Design review of a minibinder against an actinomycete Nudix hydrolase domain

The target was a Nudix hydrolase domain-containing protein from Actinomycetes, and the sequence used may be just one domain of it.

Target sequence: MHSSTSPRLRAGVRALVLDEQDRVLLCRFTFDKLDQGPIVVWATPGGGVEPGESMLDALRRELAEEIGLALPDDPPHVWHQEVVRQGHITGYDGVVNDIFLVRTASFTPRGAMTDEELAEEHISGFRWWTQQELTEYRGGDLFAPRALPAMLTTLLAQGPPATPTPTGL

Starting binder, a helical design of 65 residues: MRTKEEIIEEVEDAVEDDPDLQELWEELEENGQNPYRRILAILYYSYRDGLDSKEIDEELDILDQ

Computed backbone of the complex, before any changes:
């Protein structure tokens, strides 16, 4: 049965952006306008790797587009997400997302994307979260990855791992 | 474009395979929130640059039919 193929996964890159106080910058993704109220997901900035791009080229492009952050050095690769699911992406069997640790001074996010372009991607805003806010959060919004608060606590305590840590959804 | 039945099956299959999504499903039901819609949003976010952003809005509408 050598003709069976490995899953074809669409590559994405994301940044875990920390300021000098270890606050993390998350994008607010909102799916709403329906009678059942908004769905909010707080997630790391990033996006898909385009044909001909390296992961780090894609990361630099996405950070400039979404939050206006220039990335002068190669950041550590800290987390790895692989999701094999059929039927969501034409031509692919799932996704692989690689997450890099980016330390920076605090700033007000303002990238090359207009507010209209951000809204077309369902991005409704950005927020710096303290570690305490993340660990104490008990509201109805979701984090992506779902375990982000716990994984970030571990990352801050132990530093970047020798190999990227697997994440879930 | 997927049918409502196909979207439901995808969400249920994802939950069946993932204990963290099973826990989320239970929390959502306890809070009176629609588990299908919220788990679809998580699945969409995981794939986001592989889907047209308009596709998630269309699939959420299909779930509401």
């Amino acid at each position: 049965m050598h003709s069976s193929t490995s899953p074809r996964l669409r590559a994405g890159v994301r940044a875990l952006v920390l300021d000098e106080q270890d606050r993390v910058l998350l994008c607010r993704f909102t799916f709403d306008k329906l009678d059942q109220g908004p769905i909010v997901v707080w997630a790391t900035p990033g996006g898909g790797v385009e044909p001909g791009e390296s992961m780090l080229d894609a990361l630099r492009r996405e950070l400039a587009e979404e939050i206006g952050l220039a990335l002068p050095d190669d950041p550590p690769h800290v987390w790895h997400q692989e999701v094999v699911r059929q039927g969501h992406i034409t031509g692919y069997d799932g996704v692989v997302n690689d997450i890099f640790l980016v330390r920076t001074a605090s700033f007000t996010p303002r990238g090359a994307m207009t507010d209209e372009e951000l809204a077309e991607e369902h991005i409704s805003g950005f927020r710096w979260w303290t570690q305490q806010e993340l660990t104490e959060y008990r509201g109805g919004d979701l984090f992506a990855p779902r375990a982000l608060p716990a994984m970030l606590t571990t990352l801050l305590a132990q530093g970047p791992p020798a190999t990227p840590t697997p994440t879930g959804l | 474009m997927r049918t409502k039945e196909e979207i439901i099956e995808e969400v249920e299959d994802a939950v069946e395979d993932d204990p963290d999504l099973q826990e989320l499903w239970e929390e959502l039901e306890e809070n009176g929130q629609n588990p299908y819609r919220r788990i679809l949003a998580i699945l969409y976010y995981s794939y986001r640059d592989g889907l047209d952003s308009k596709e998630i809005d269309e699939e959420l509408d299909i779930l509401d039919q």

The site combined target strands bearing R10, R14, F29, F31, G47, G48 and V95 with loops bearing K33, Q36, R85, H88, R146 and L169. The binder lay against it mainly through helix 3. All structures and outcomes here were computed, with each mutation's effect read from a prediction and never measured. Each candidate was built on and compared with the reference, meaning the best design up to that point.

The first candidate, A14G, was a neutral mutation for predicted binding. Binder A14, in helix 1, only grazed target R85, and glycine did the same, so the missing methyl group had apparently contributed little. The starting design remained the reference.

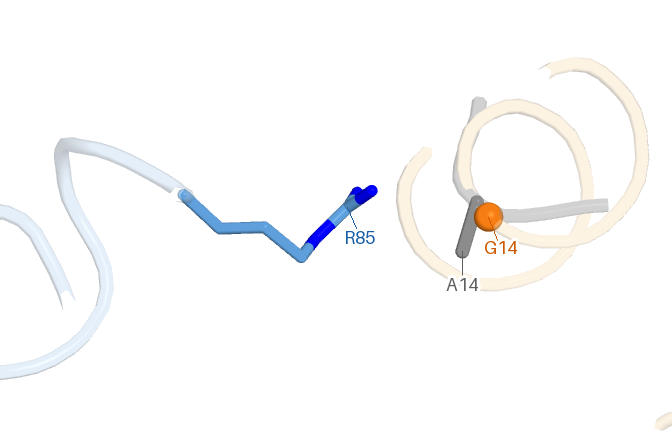
A14G beside target R85, with the old side chain in gray, the new one in orange and target residues in blue. Each close-up shows one of several predicted models, with close polar atoms joined by dashes; only those that persist from model to model count as bonds in the text.

Against the target, the E27I/Y45D form was predicted to perform far worse than the reference. Binder E27, in helix 2, had formed a salt bridge with target R146. Binder Y45, in helix 3, had packed against target F29, A43 and A144 and hydrogen-bonded to target R14 and the T44 backbone. The candidate could not be placed reliably and was dropped. Replacing a well-packed ring with a small charged group was a plausible cause, but the salt bridge was removed at the same time.

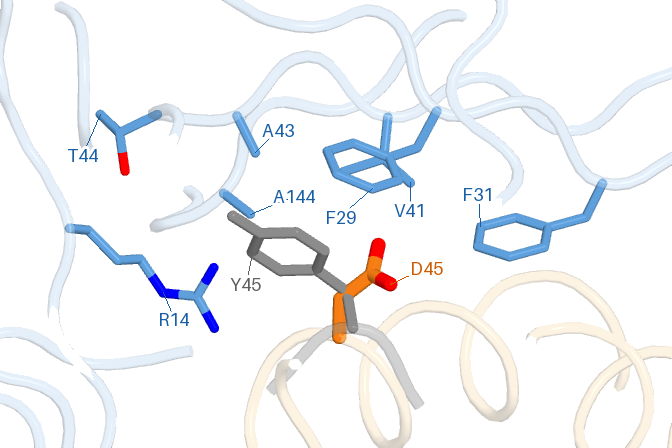
Y45D laid onto the earlier design's pose, among target R14, F29, F31, V41, A43, T44 and A144.

L24Q amounted to a neutral change in the prediction. Binder L24, in helix 2, had rested on target L142 and R146, whereas the polar glutamine only brushed target G140 and L142. The pose shifted, and binder D18 replaced E27 as the partner of target R146, which may have offset the lost packing. The reference was unchanged.

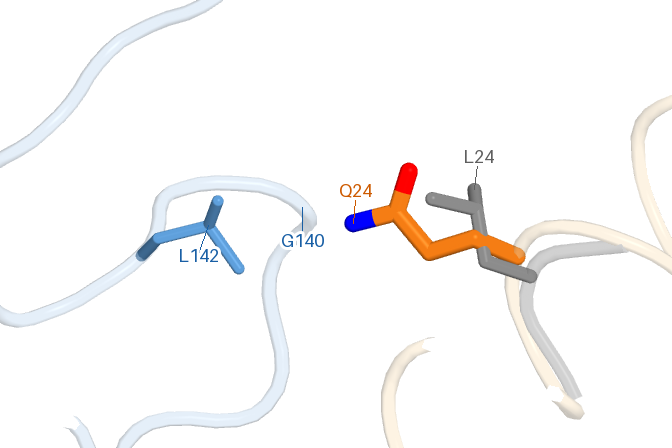
L24Q near target G140 and L142, with the old binder laid onto the new pose.

For D17K, the computed change in binding was essentially none. Reversing this helix 1 charge broke a salt bridge with target R85, and the lysine found no lasting partner. Binder D13, a helical turn away, took over the bridge, suggesting that neighboring acids could stand in for one another. The mutation was not kept.

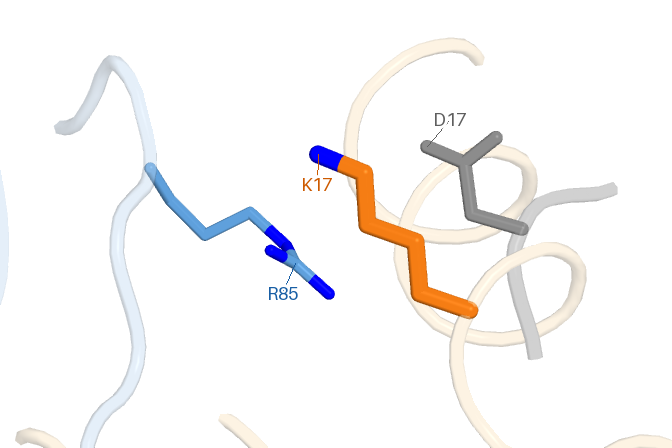
D17K and target R85.

With Y47L, recognition of the target was predicted to improve. At this helix 3 position, leucine packed against the same target residues as tyrosine had: V83, R85, H88, I89 and V95. Nearby, binder Y44 moved from target F31 to H88, and binder Y45 gained packing on target V41 while losing its hydrogen bond to target R14. The smaller aliphatic side chain may have let the helix settle better against this largely nonpolar patch. Y47L became the reference.

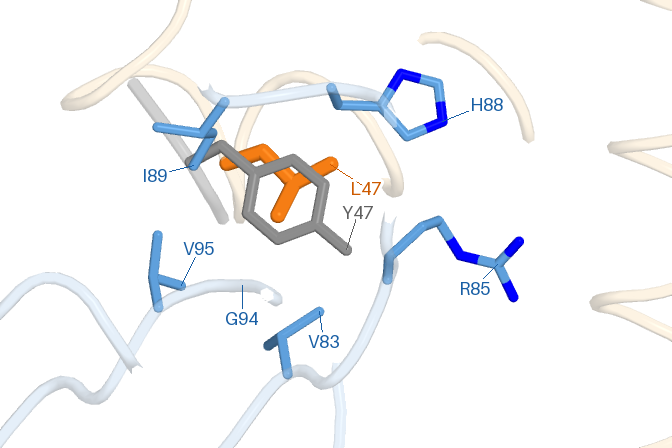
Y47L among target V83, R85, H88, I89, G94 and V95.

The I42V variant was expected to bind more weakly than the reference. Binder I42, in helix 3, had touched both target L142 and L169, but valine reached only L169. Being one carbon shorter, it seemed unable to span the two leucines, and isoleucine was retained.

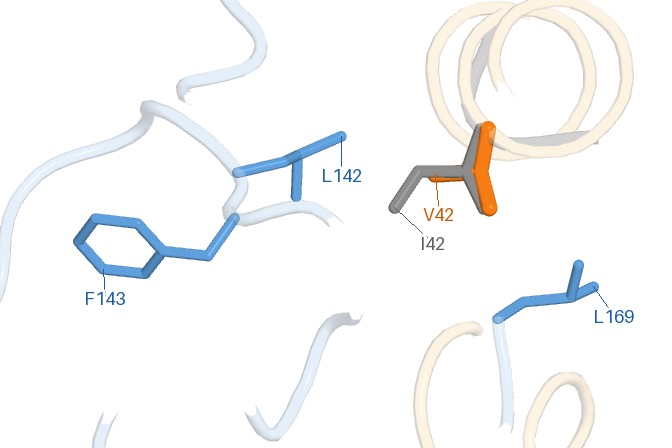
I42V with target L142, F143 and L169.

E23D/D49S counted as neutral for modelled binding. Binder position 23, in helix 2, was at the fringe of target R146 with either acid. Binder D49, in helix 3, had formed a salt bridge with target R14, packed against target G47 and G48, and hydrogen-bonded to the G48 backbone. Serine gave these up, but kept the main-chain hydrogen bond to target R10 and added a bond to target N97, while binder Y45 regained its bond to target R14. A small polar residue could apparently compensate for the lost charge. Neither mutation was carried forward.

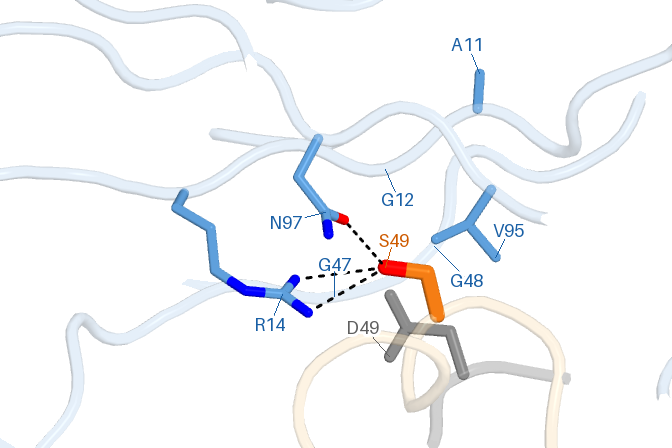
D49S among target A11, G12, R14, G47, G48, V95 and N97.

The D57Q form fell below the reference in predicted binding. Binder D57, in helix 4, had been only loosely in touch with target F31, K33 and H122. Glutamine packed on target D32 and hydrogen-bonded to its backbone, but binder A41 lost its packing on target F31 and binder R37 on target Q36. Those losses, or the removal of a negative charge near target K33, may have outweighed the new contacts. Aspartate stayed.

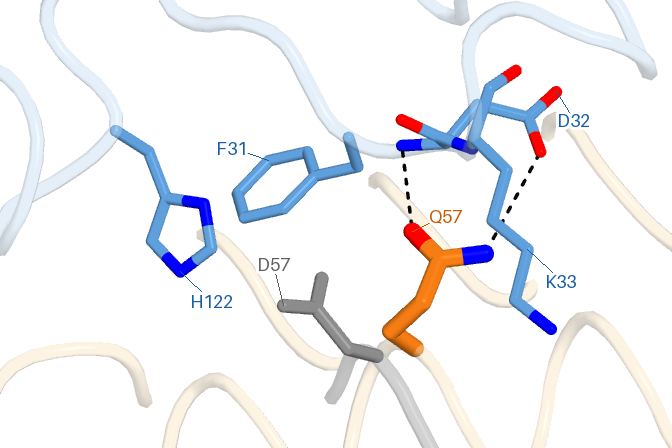
D57Q with target F31, D32, K33 and H122.

I56V/L60E was a large predicted setback. Both helix 4 residues had packed against target F31. Their replacements still did, and the glutamate also reached target K33, so the contacts alone did not explain the size of the drop. A smaller side chain and a charged one probably covered the aromatic ring less well, though their effects could not be separated. The pair was discarded.

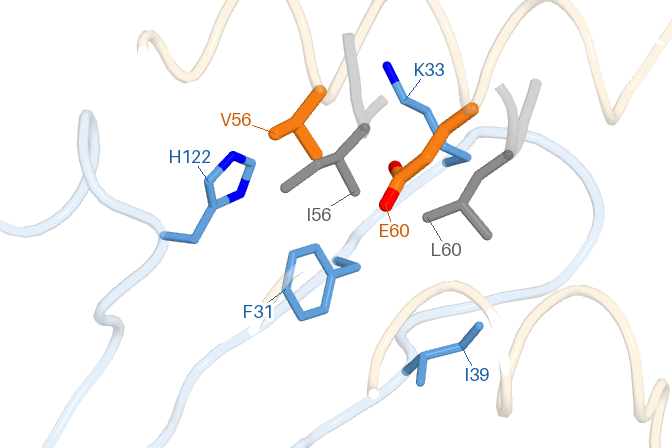
I56V and L60E with target F31, K33, I39 and H122.

Computed binding decreased with L51E. Binder L51, in the loop after helix 3, had packed on target H88, while glutamate made no persistent contact. Binder R48 also left target F29 for H88. The leucine appeared to supply nonpolar contact and help position its neighbors, and it was kept.

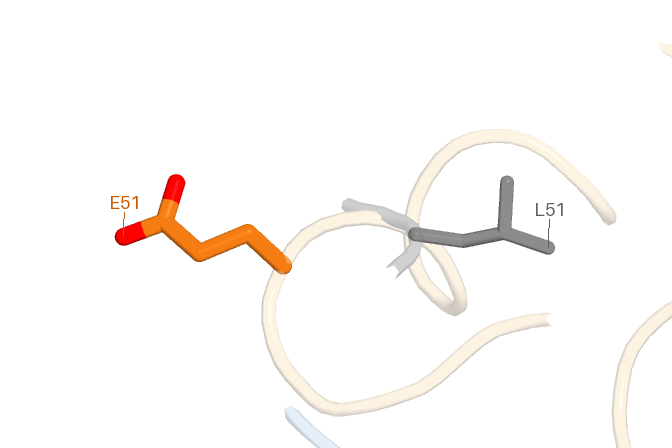
L51E with the old binder laid onto the new pose and no target residue close enough to be drawn.

With E10S/L51A, recognition was predicted to deteriorate. Binder E10, in helix 1, had a salt bridge to target R85 and a hydrogen bond to target H88, which serine reduced to a glancing contact with H88. Alanine at binder position 51 lost the packing on target H88, and binder R48 again left target F29. This echoed L51E, although the loss of E10 could also have contributed. The reference stood.

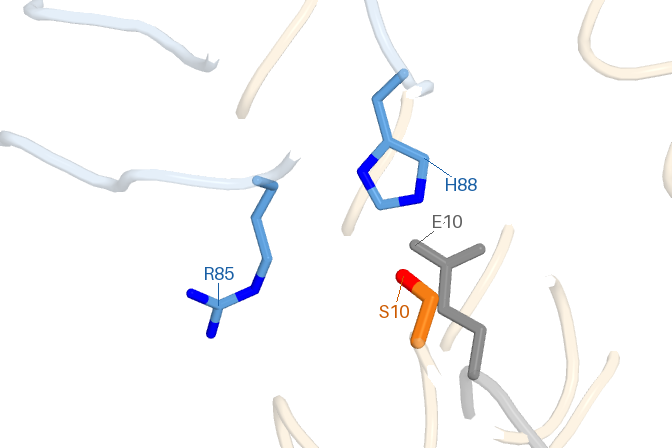
E10S with target R85 and H88.

The R38Y variant was expected to bind much more tightly than the reference. Binder R38, in helix 3, had packed on target L142, and tyrosine packed on both L142 and I39. Binder D57 also gained packing on target H122. A broad, uncharged ring probably suited these aliphatic target residues better than a flexible, charged arginine. R38Y joined Y47L in the reference.

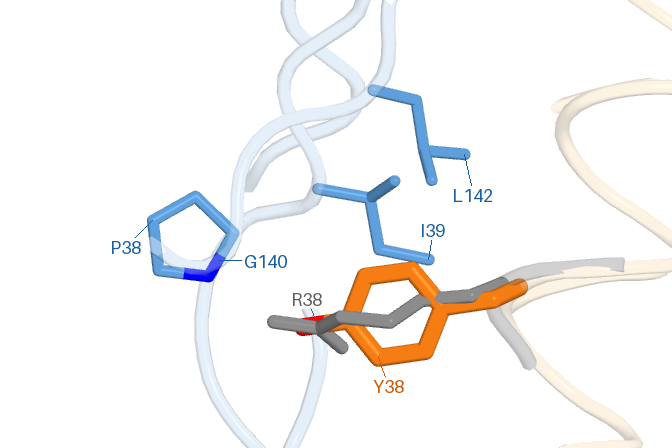
R38Y with target P38, I39, G140 and L142.

D49L/S53G was a severe downgrade to predicted binding. Leucine at binder position 49 kept only the packing on target G47, losing the salt bridge to target R14 and the hydrogen bonds to target R10 and G48. In helix 4, binder S53 had bonded to the target E120 backbone, whereas glycine bonded through its own backbone to target H122. A bulky nonpolar residue in the polar pocket was a likely cause, but glycine could also have loosened the helix. Both mutations were dropped.

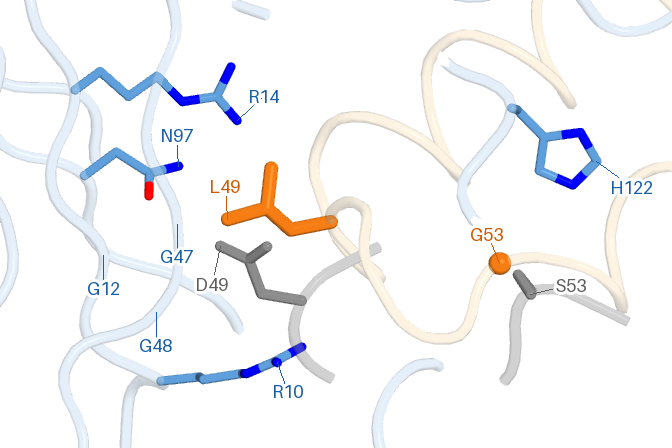
D49L and S53G with target R10, G12, R14, G47, G48, N97 and H122.

The R48K form was modelled as performing worse than the reference. At this helix 3 position, both residues packed on target F29 and held a positive charge near target R14, so the contacts offered no clear explanation. Arginine's flat guanidinium group may sit better against an aromatic ring. Arginine was retained.

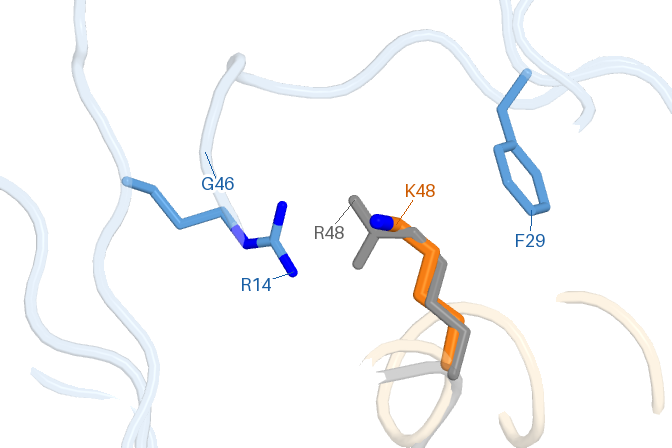
R48K with target R14, F29 and G46.

A14K/D49L proved a major setback in the prediction. Lysine at binder position 14, where alanine had grazed target R85, hydrogen-bonded to the target V84 backbone. Leucine at binder position 49 packed on target G47 and G48 but again lost the aspartate's polar contacts. Its presence in two sharply weaker candidates made D49L the likelier culprit, although it was never tried alone. The reference did not change.

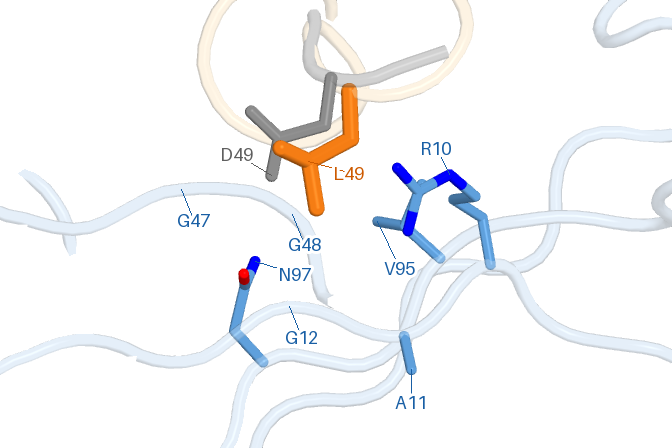
D49L among target R10, A11, G12, G47, G48, V95 and N97.

Computed binding increased with L21V/D61Q. In helix 2, valine at binder position 21 largely gave up the leucine's packing on target L169, which binder L43 picked up. In helix 4, binder D61 had been close to the like-charged target D35, whereas glutamine packed on target K33 and hydrogen-bonded to its backbone. Trading repulsion for a hydrogen bond was a plausible source of the gain, but neither mutation was isolated. Both entered the reference.

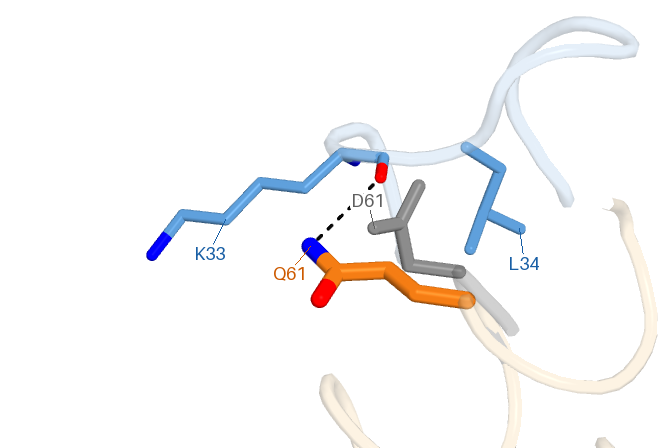
D61Q with target K33 and L34.

The best design overall was therefore L21V/R38Y/Y47L/D61Q. It had a confidently modelled interface and was predicted to bind far better than the starting design.

Final sequence: MRTKEEIIEEVEDAVEDDPDVQELWEELEENGQNPYRYILAILYYSLRDGLDSKEIDEELQILDQ

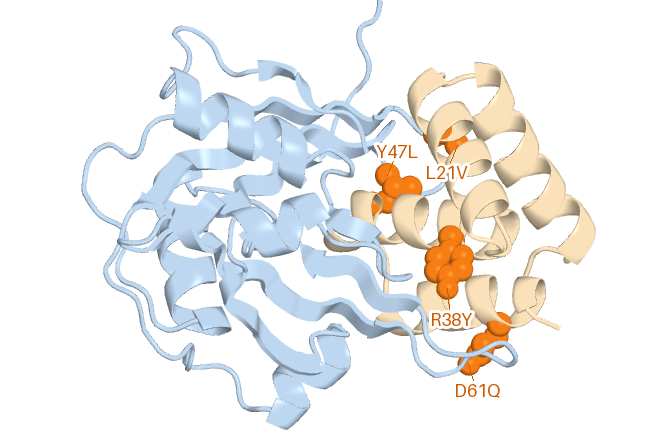
The whole final complex, with the target in pale blue, the binder in pale orange and the side chains that differ from the start as orange spheres.

The predictions favored an interface carried by binder helix 3, with tyrosine at 38 against target I39 and L142, isoleucine at 42 to reach target L142, and leucine at 47 against target I89 and V95. They preferred arginine to lysine at binder 48, beside target F29, and leucine at binder 51, against target H88. Evidence from paired mutations supported keeping binder Y45 against target F29 and A144, a small polar residue such as aspartate or serine at binder 49, and binder I56 and L60 over target F31. Near target K33, they favored aspartate at binder 57 and, more tentatively, glutamine at 61. Binder positions 14, 17, 23 and 24 tolerated at least one substitution each. The changes to avoid, on these predictions, were shortening the hydrophobic side chains at the center of the interface, replacing them with acids, and putting a bulky nonpolar residue in the pocket by target R10 and R14.